# Binding a Hydrophobic Helical Patch Edged with Charges

A hydrophobic patch bordered by charged residues poses a double problem: a binder must cover the nonpolar surface without burying polar groups that lack partners. The DUF465 domain-containing protein from Rhodocyclales presents such a site on its helices, beside a C-terminal tail. The binder here is an antibody Fv.

Target: MSDMFEEAINLRHRLDVLRAEHRELDNAISRLSCAPDEDELAMRRLKKRKLIVRDRITLIERVLRPESPA

Starting design: VH: QVHLVQSGSELKKPGASVKVSCKASGYTSTDLIIKWVRQAPGQGLEWMGWIIPALGVIAYAQGFTGRFVFSLDTSVDTAFLEISSLKTEDTGIYYCATLLYKEISDNPYDDEIFVVWGRGTLVTVSS VL: QSVLTQPPSASGTPGQSVNISCSGSSSNIADSYFYWYQQLPGTAPKLLIYRNNKRASGVPDRFSGSKSDTSASLAISGLRSEDEADYYCATVDSITKDNLFGGGTKLTVL

A model of the two together, with the target as the first chain:
Amino acid sequence: MSDMFEEAINLRHRLDVLRAEHRELDNAISRLSCAPDEDELAMRRLKKRKLIVRDRITLIERVLRPESPA
Amino acid sequence: QVHLVQSGSELKKPGASVKVSCKASGYTSTDLIIKWVRQAPGQGLEWMGWIIPALGVIAYAQGFTGRFVFSLDTSVDTAFLEISSLKTEDTGIYYCATLLYKEISDNPYDDEIFVVWGRGTLVTVSS
Amino acid sequence: QSVLTQPPSASGTPGQSVNISCSGSSSNIADSYFYWYQQLPGTAPKLLIYRNNKRASGVPDRFSGSKSDTSASLAISGLRSEDEADYYCATVDSITKDNLFGGGTKLTVL
Repeated sequence: MSDMFEEAINLRHRLDVLRAEHRELDNAISRLSCAPDEDELAMRRLKKRKLIVRDRITLIERVLRPESPA
Repeated sequence: QVHLVQSGSELKKPGASVKVSCKASGYTSTDLIIKWVRQAPGQGLEWMGWIIPALGVIAYAQGFTGRFVFSLDTSVDTAFLEISSLKTEDTGIYYCATLLYKEISDNPYDDEIFVVWGRGTLVTVSS
Repeated sequence: QSVLTQPPSASGTPGQSVNISCSGSSSNIADSYFYWYQQLPGTAPKLLIYRNNKRASGVPDRFSGSKSDTSASLAISGLRSEDEADYYCATVDSITKDNLFGGGTKLTVL
């Protein structure tokens, strides 16, 4: 089995974890935006983390999809 | 616009080592998927593996898990290929390449795809 | 290990059409996209076709690609002398994630 195959398995696992984190961040952002005393700094941190997680998800999906050749 | 600038040609003897560089400019290397491709004289293209900096991934194609080492220096956006214990059959042109996506819509199958290649580094291994 | 097989050479005269075939050895590539690269003498490869049949930016519409199951074809109509080059198909084994190149086809325009 090639080094590429083992890495693809690891990336699939990392993708599942990141998708779960993205959902948790969505929920946290939703809850914070509904609060009467919205904390602007906390909201910025959550949105920044969500973007980082989304970008990483996109990169892993590009690697794992059949459309991702050289 | 992304450019991949590769180091100059190398002339080596069998048993020596060589280190080829591939510098990304016009874009951060942390978002790139960098692939290495070998082309022996008069032969076709052969994938050697890839480096994915943002994910901390280095993976080698079958047949390239021994004397070939990929590395990255993010401070200068440069990827490296080192070949140890050089053999005459290592003679060839070594390319770096990266795949780029332009998102047009929310559907990833609409993405426009670009491939950027370095000019290649000729490595000659001769007694 | 999956293999992509291309004819080693192809030829045509200016204005004619040619097809370059690419035959895969494994069902692992049936769900994968094919890509085509052009390599002019002394230069790095250049992407022509992605996702089986999409032309890369700047590629004339006389270049077209197609796929059937584990095989692909590059069609070049209205041949021109500057089309004389080596052509490579490429894909990914969807199971092992190994990247695959065909052996290349040298196109001569007579």

All complexes are computer models, and all binding outcomes are predicted from them rather than measured. Numbering runs sequentially along each chain, and binder residues are marked heavy or light.

## Heavy Y101L + light Y33R + light N99D

Heavy Y101 rests against target R62 and light Y33 against target E67, while light N99 grazes target M4, P69 and A70. Per the model, this variant probably lowers affinity greatly. No reliable pose emerges, so the loss of two aromatic contacts is only a possible cause.

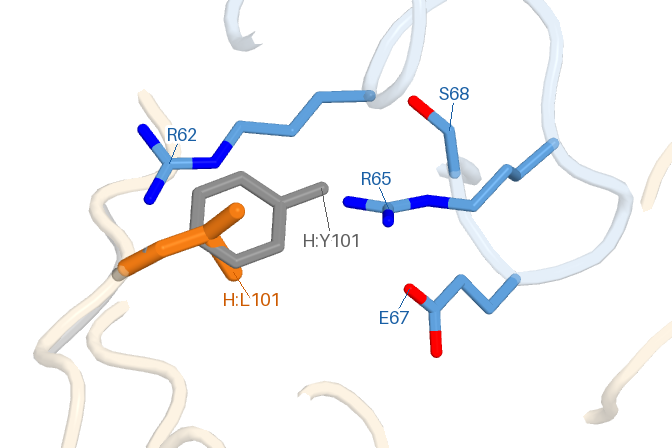
Heavy Y101L is overlaid on the earlier pose near target R62 and E67, with the old side chain gray, the new one orange and target residues blue. Here and below, any dashes link polar atoms that lie close in one sampled model; only those that persist from model to model count as bonds in the text.

## Heavy L55M + heavy L99W + light I95T

Heavy L55 nestles against target R56, L59 and I60, and its backbone hydrogen-bonds to target R14. Heavy L99 and light I95 brush target P69 and F5, respectively. Edited this way, the binder is predicted to bind much less strongly. Its placement is uncertain; methionine may fit less well than branched leucine, or tryptophan may crowd the tail.

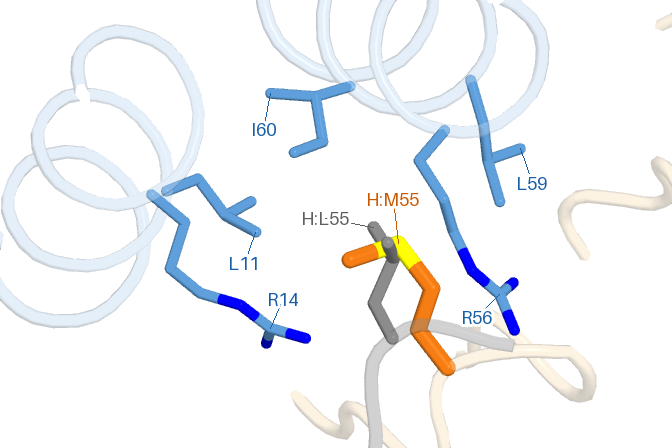
Heavy L55M is shown among target R14, R56, L59 and I60.

## Light Y33R + light I95S + light K97N

Light Y33 contacts target E67, and light I95 skims target F5. Light K97 lies against target A8 and L64, hydrogen-bonding to the latter's backbone. The predicted effect is to reduce binding. The new contacts are unresolved, but shorter polar side chains may cover less hydrophobic surface.

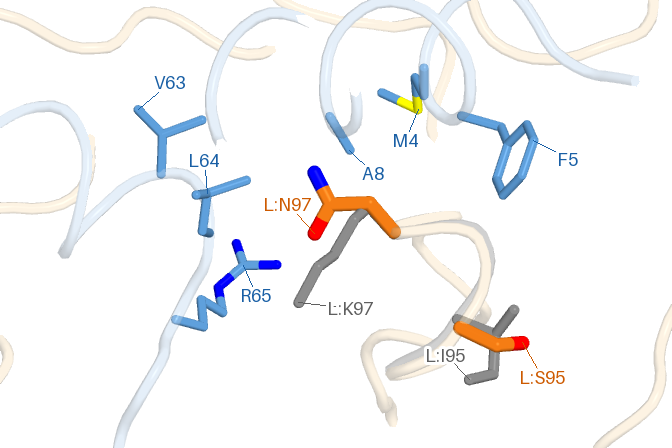
Light K97N + light I95S appear beside target F5, A8 and L64.

## Heavy I33V + light K97W + light N99F

Heavy I33 touches target L59, light K97 meets target A8 and L64, and light N99 makes only glancing contacts. The modelled interface is likely worse than that of the current lead.

Light W97 covers target M4, A8, V63 and L64, and light F99 reaches target M4. However, the lysine's hydrogen bond is gone, heavy V33 loses target L59, and light R51 sits near the like-charged target R65. These costs may outweigh the added packing.

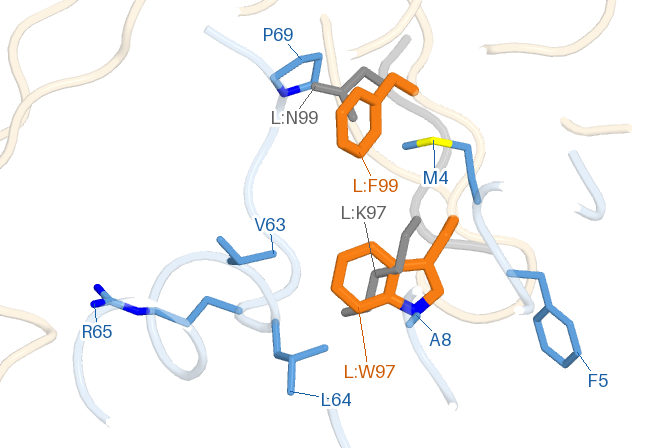
Light K97W + light N99F are drawn with target M4, A8, V63 and L64.

## Heavy Y101R + light Y33M + light N99Y

Heavy Y101 and light Y33 lean on target R62 and E67, respectively, while light N99 lightly touches target M4 and the tail. With these substitutions, the binder is expected to grip far more loosely. No dependable pose results, though arginine beside target R62 could be repelled. The starting design remains the current lead.

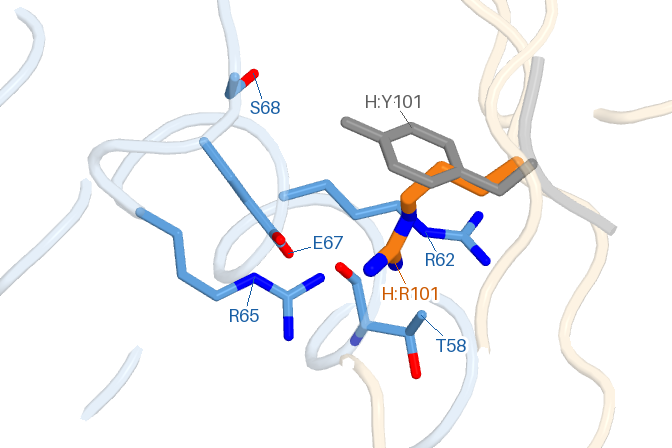
Heavy Y101R is overlaid on the earlier pose near target R62 and R65.

## Light Y33D + light Y35W + light K97I

Both tyrosines contact target E67, and light Y35 also bonds to its backbone and touches target P69. Light K97 spans target A8 and L64. Per the model, this variant probably boosts affinity, and it becomes the current lead.

Light I97 covers target M4, A8 and L64, a nonpolar patch that plausibly suits isoleucine. Light D33 only grazes target P66, and light W35 has no stable contact. The pose shifts: light S94 gains a hydrogen bond to target R12, while heavy K35 and light Y37 lose theirs to the tail. No single substitution can be credited.

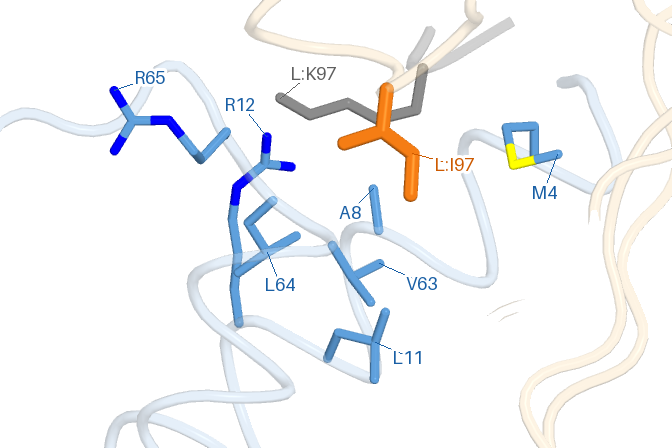
Light K97I is shown with target M4, A8 and L64.

## Heavy I33V + heavy I52Q + heavy Y101L

Both isoleucines press against target L59 and V63, and heavy Y101 against target R62. So edited, the binder is predicted to bind far less strongly than the current lead. The model cannot place it reliably. Trimming one hydrophobic side chain and making another polar may weaken helix packing, compounded by the missing ring.

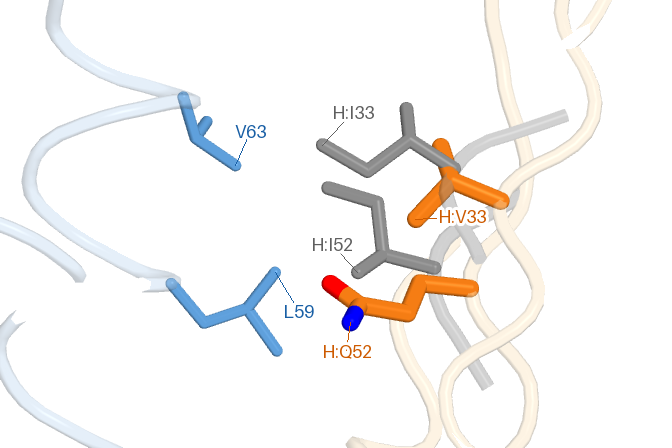
Heavy I52Q + heavy I33V are overlaid on the earlier pose beside target L59 and V63.

## Heavy W50V + heavy L55Y + heavy Y101E

Heavy W50 bridges target M4 and V63, heavy L55 sits against target R56, L59 and I60, and heavy Y101 meets target R62. The predicted effect is a large reduction in binding. No clear pose is available, but reshaping three packing residues at once plausibly disrupts the fit.

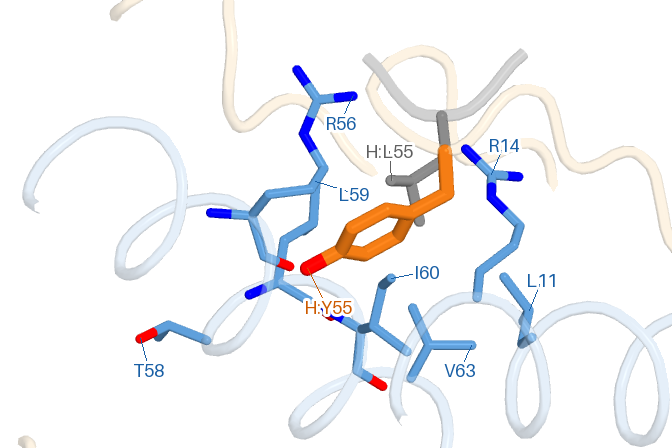
Heavy L55Y is overlaid on the earlier pose among target R14, R56, L59 and I60.

## Heavy V57A + heavy L99D + light V92K

Heavy V57 touches target E7, heavy L99 has no lasting contact, and light V92 skims target R65 and P66. The modelled interface is likely better than the current lead's, and all three substitutions carry forward.

Light K92 hydrogen-bonds to the backbone of target R62 and V63 and lies along target R65. Carbonyls at a helix end often lack partners, so lysine may act as a cap, although its effect is not isolated. Heavy A57 makes only faint contacts, and heavy D99 none that persist.

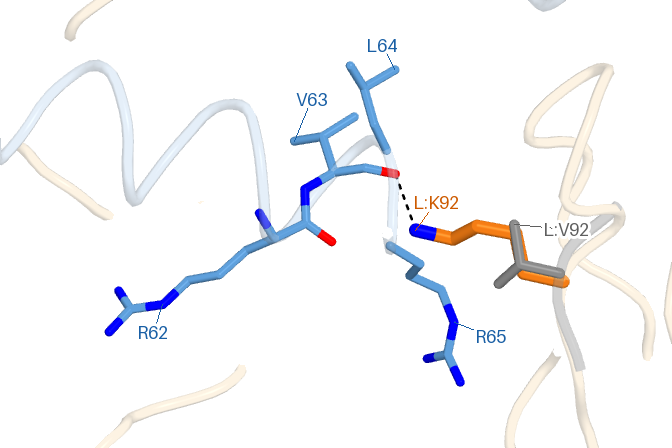
Light V92K appears beside target R62, V63, L64 and R65.

## Heavy D31L + light W35Q + light N99Q

Heavy D31 sits near the like-charged target D55, while light W35 and N99 have no consistent target partner. Once these changes are made, the expected grip is far looser than the current lead's.

Heavy L31 contacts target D55 and L59, light Q35 grazes target E67, and light Q99 stays unengaged. The pose shifts, separating heavy I33 from target V63 and breaking the heavy Y60 backbone bond to target D3. These losses may explain the decline.

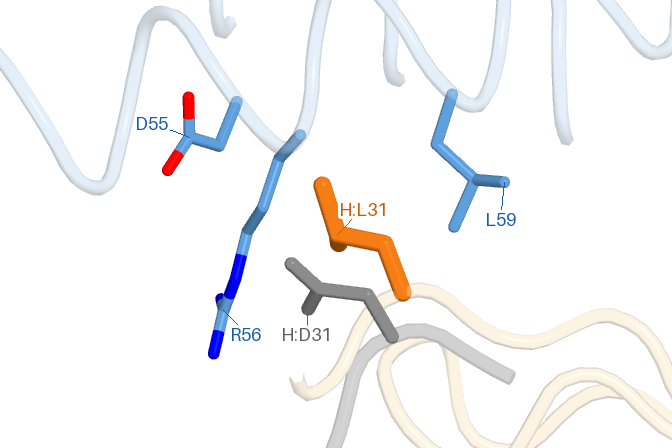
Heavy D31L is drawn with target D55, R56 and L59.

## Heavy I33N + heavy Y101N + light I97P

Heavy I33 covers target L59 and V63, heavy Y101 meets target R62, and light I97 covers target M4, A8 and L64. Per the model, affinity probably falls sharply. The geometry is unresolved, but asparagine replaces nonpolar packing poorly, and proline may distort the light-chain loop.

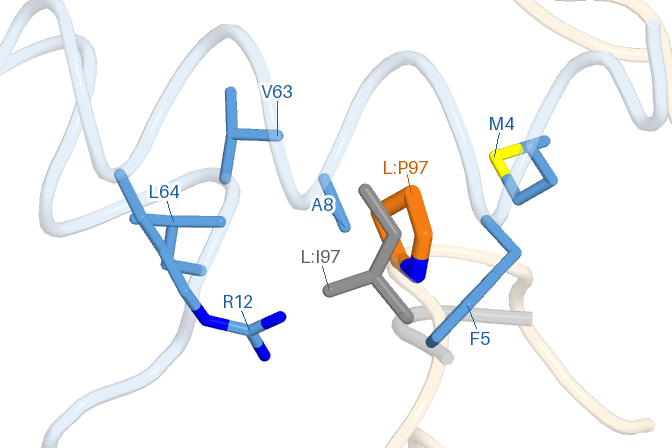
Light I97P is overlaid on the earlier pose near target M4, A8 and L64.

## Light T96M + light I97W + light D98E

Light T96 rests on target F5, light I97 on target M4, A8 and L64, and light D98 on target M4. This variant is predicted to bind less strongly.

Light W97 additionally reaches target F5 and V63, but light M96 barely engages and light E98 loses contact. Light K92 gives up its bond to target R62. As with the earlier tryptophan here, light R51 approaches target R65, suggesting that the bulk disturbs its surroundings.

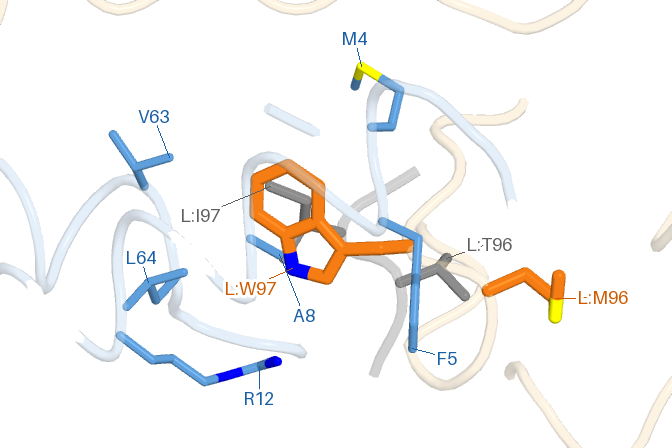
Light I97W + light T96M are shown with target M4, F5, V63 and L64.

## Heavy D31K + heavy A59I + light S32E

Heavy D31 lies near target D55, heavy A59 fits against target M4 and E7, and light S32 brushes target R65. The computed effect is to reduce binding greatly, leaving no trustworthy pose. Both new charges look complementary, so crowding by heavy I59 is a reasonable but unproven explanation.

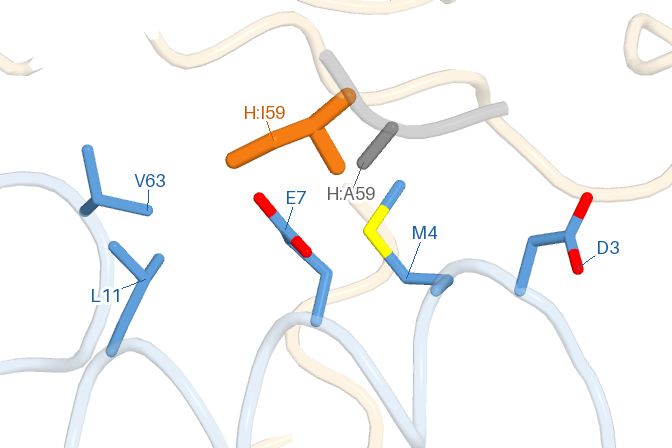
Heavy A59I appears among target D3, M4 and E7.

## Heavy D31L + heavy I104V + light N99Q

Heavy D31 faces the acidic target D55, while heavy I104 and light N99 lack stable target contacts. The predicted interface is likely better, and this variant becomes the current lead.

Heavy L31 settles against target D55 and L59, plausibly exchanging repulsion for packing. The other two new residues remain unengaged. The earlier variant with heavy D31L + light N99Q had light W35Q instead of heavy I104V, so the accompanying substitution matters.

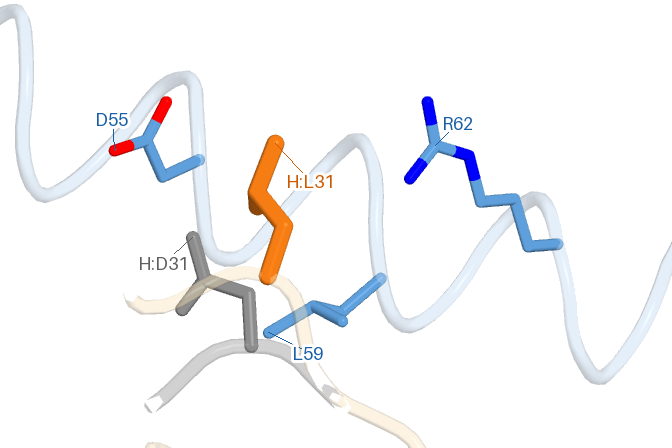
Heavy D31L is shown beside target D55, L59 and R62.

## Heavy N107D + heavy F114Y + light W35Q

Heavy N107 and F114 make no persistent target contact, and light W35 just reaches target E67. With these substitutions, the binder is expected to grip more tightly than the current lead, and all three are kept.

Light Q35 touches target P69 and hydrogen-bonds to the backbone of target A70, while heavy K35 and light K92 gain tail contacts. Light W35Q made no such bond earlier. Heavy D107 and Y114 have no steady target partners but might help by reshaping their loop; the contacts do not settle this.

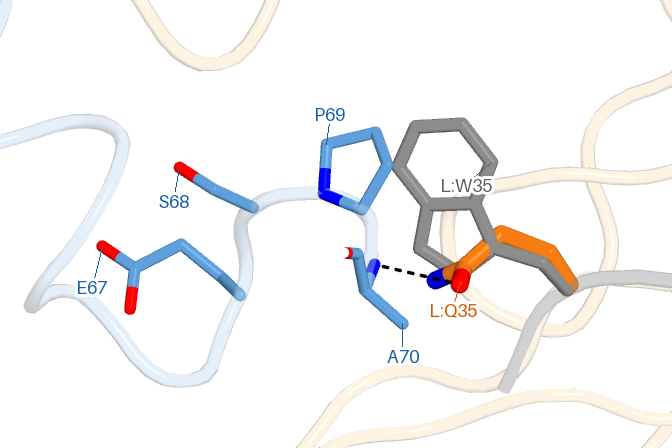
Light W35Q is drawn with target E67, S68, P69 and A70.

## The resulting design

This last variant is the best overall, with a confidently modelled interface and far better predicted binding than the start. It carries heavy D31L + V57A + L99D + I104V + N107D + F114Y and light Y33D + Y35Q + V92K + K97I + N99Q.

Final design: VH: QVHLVQSGSELKKPGASVKVSCKASGYTSTLLIIKWVRQAPGQGLEWMGWIIPALGAIAYAQGFTGRFVFSLDTSVDTAFLEISSLKTEDTGIYYCATDLYKEVSDDPYDDEIYVVWGRGTLVTVSS VL: QSVLTQPPSASGTPGQSVNISCSGSSSNIADSDFQWYQQLPGTAPKLLIYRNNKRASGVPDRFSGSKSDTSASLAISGLRSEDEADYYCATKDSITIDQLFGGGTKLTVL

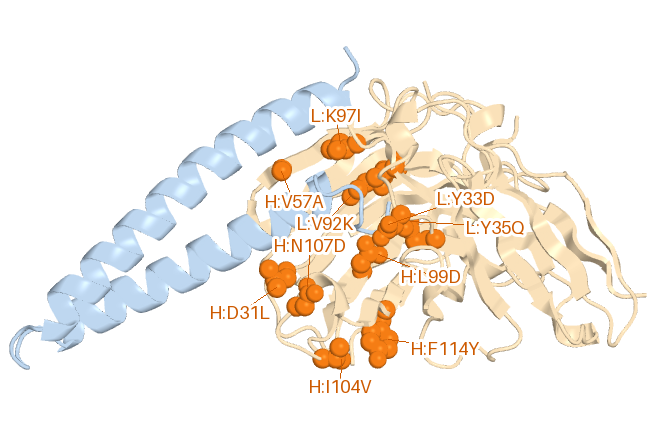
The whole complex shows the target in pale blue and the binder in pale orange, with side chains that differ from the start as orange spheres.

## What this target wants from a binder

The predictions favor well-fitted nonpolar side chains over the helices. Heavy L31, I33, I52 and L55 surround target L59, heavy W50 bridges target M4 and V63, and the small heavy A59 fits against target M4 and E7. Light I97 covers target M4, A8 and L64. Heavy Y101 lies against target R62, and every variant replacing it fares far worse.

At the helix end and tail, the predictions favor hydrogen bonds to the target backbone: light K92 to target R62, V63 and R65, and light Q35, light Q99 and heavy K35 to target A70.

They disfavor like charges near target D55 or R65, tryptophan at light 97, and smaller or polar replacements in the hydrophobic cluster. Because substitutions come in groups, each preference is an inference that may depend on the surrounding residues.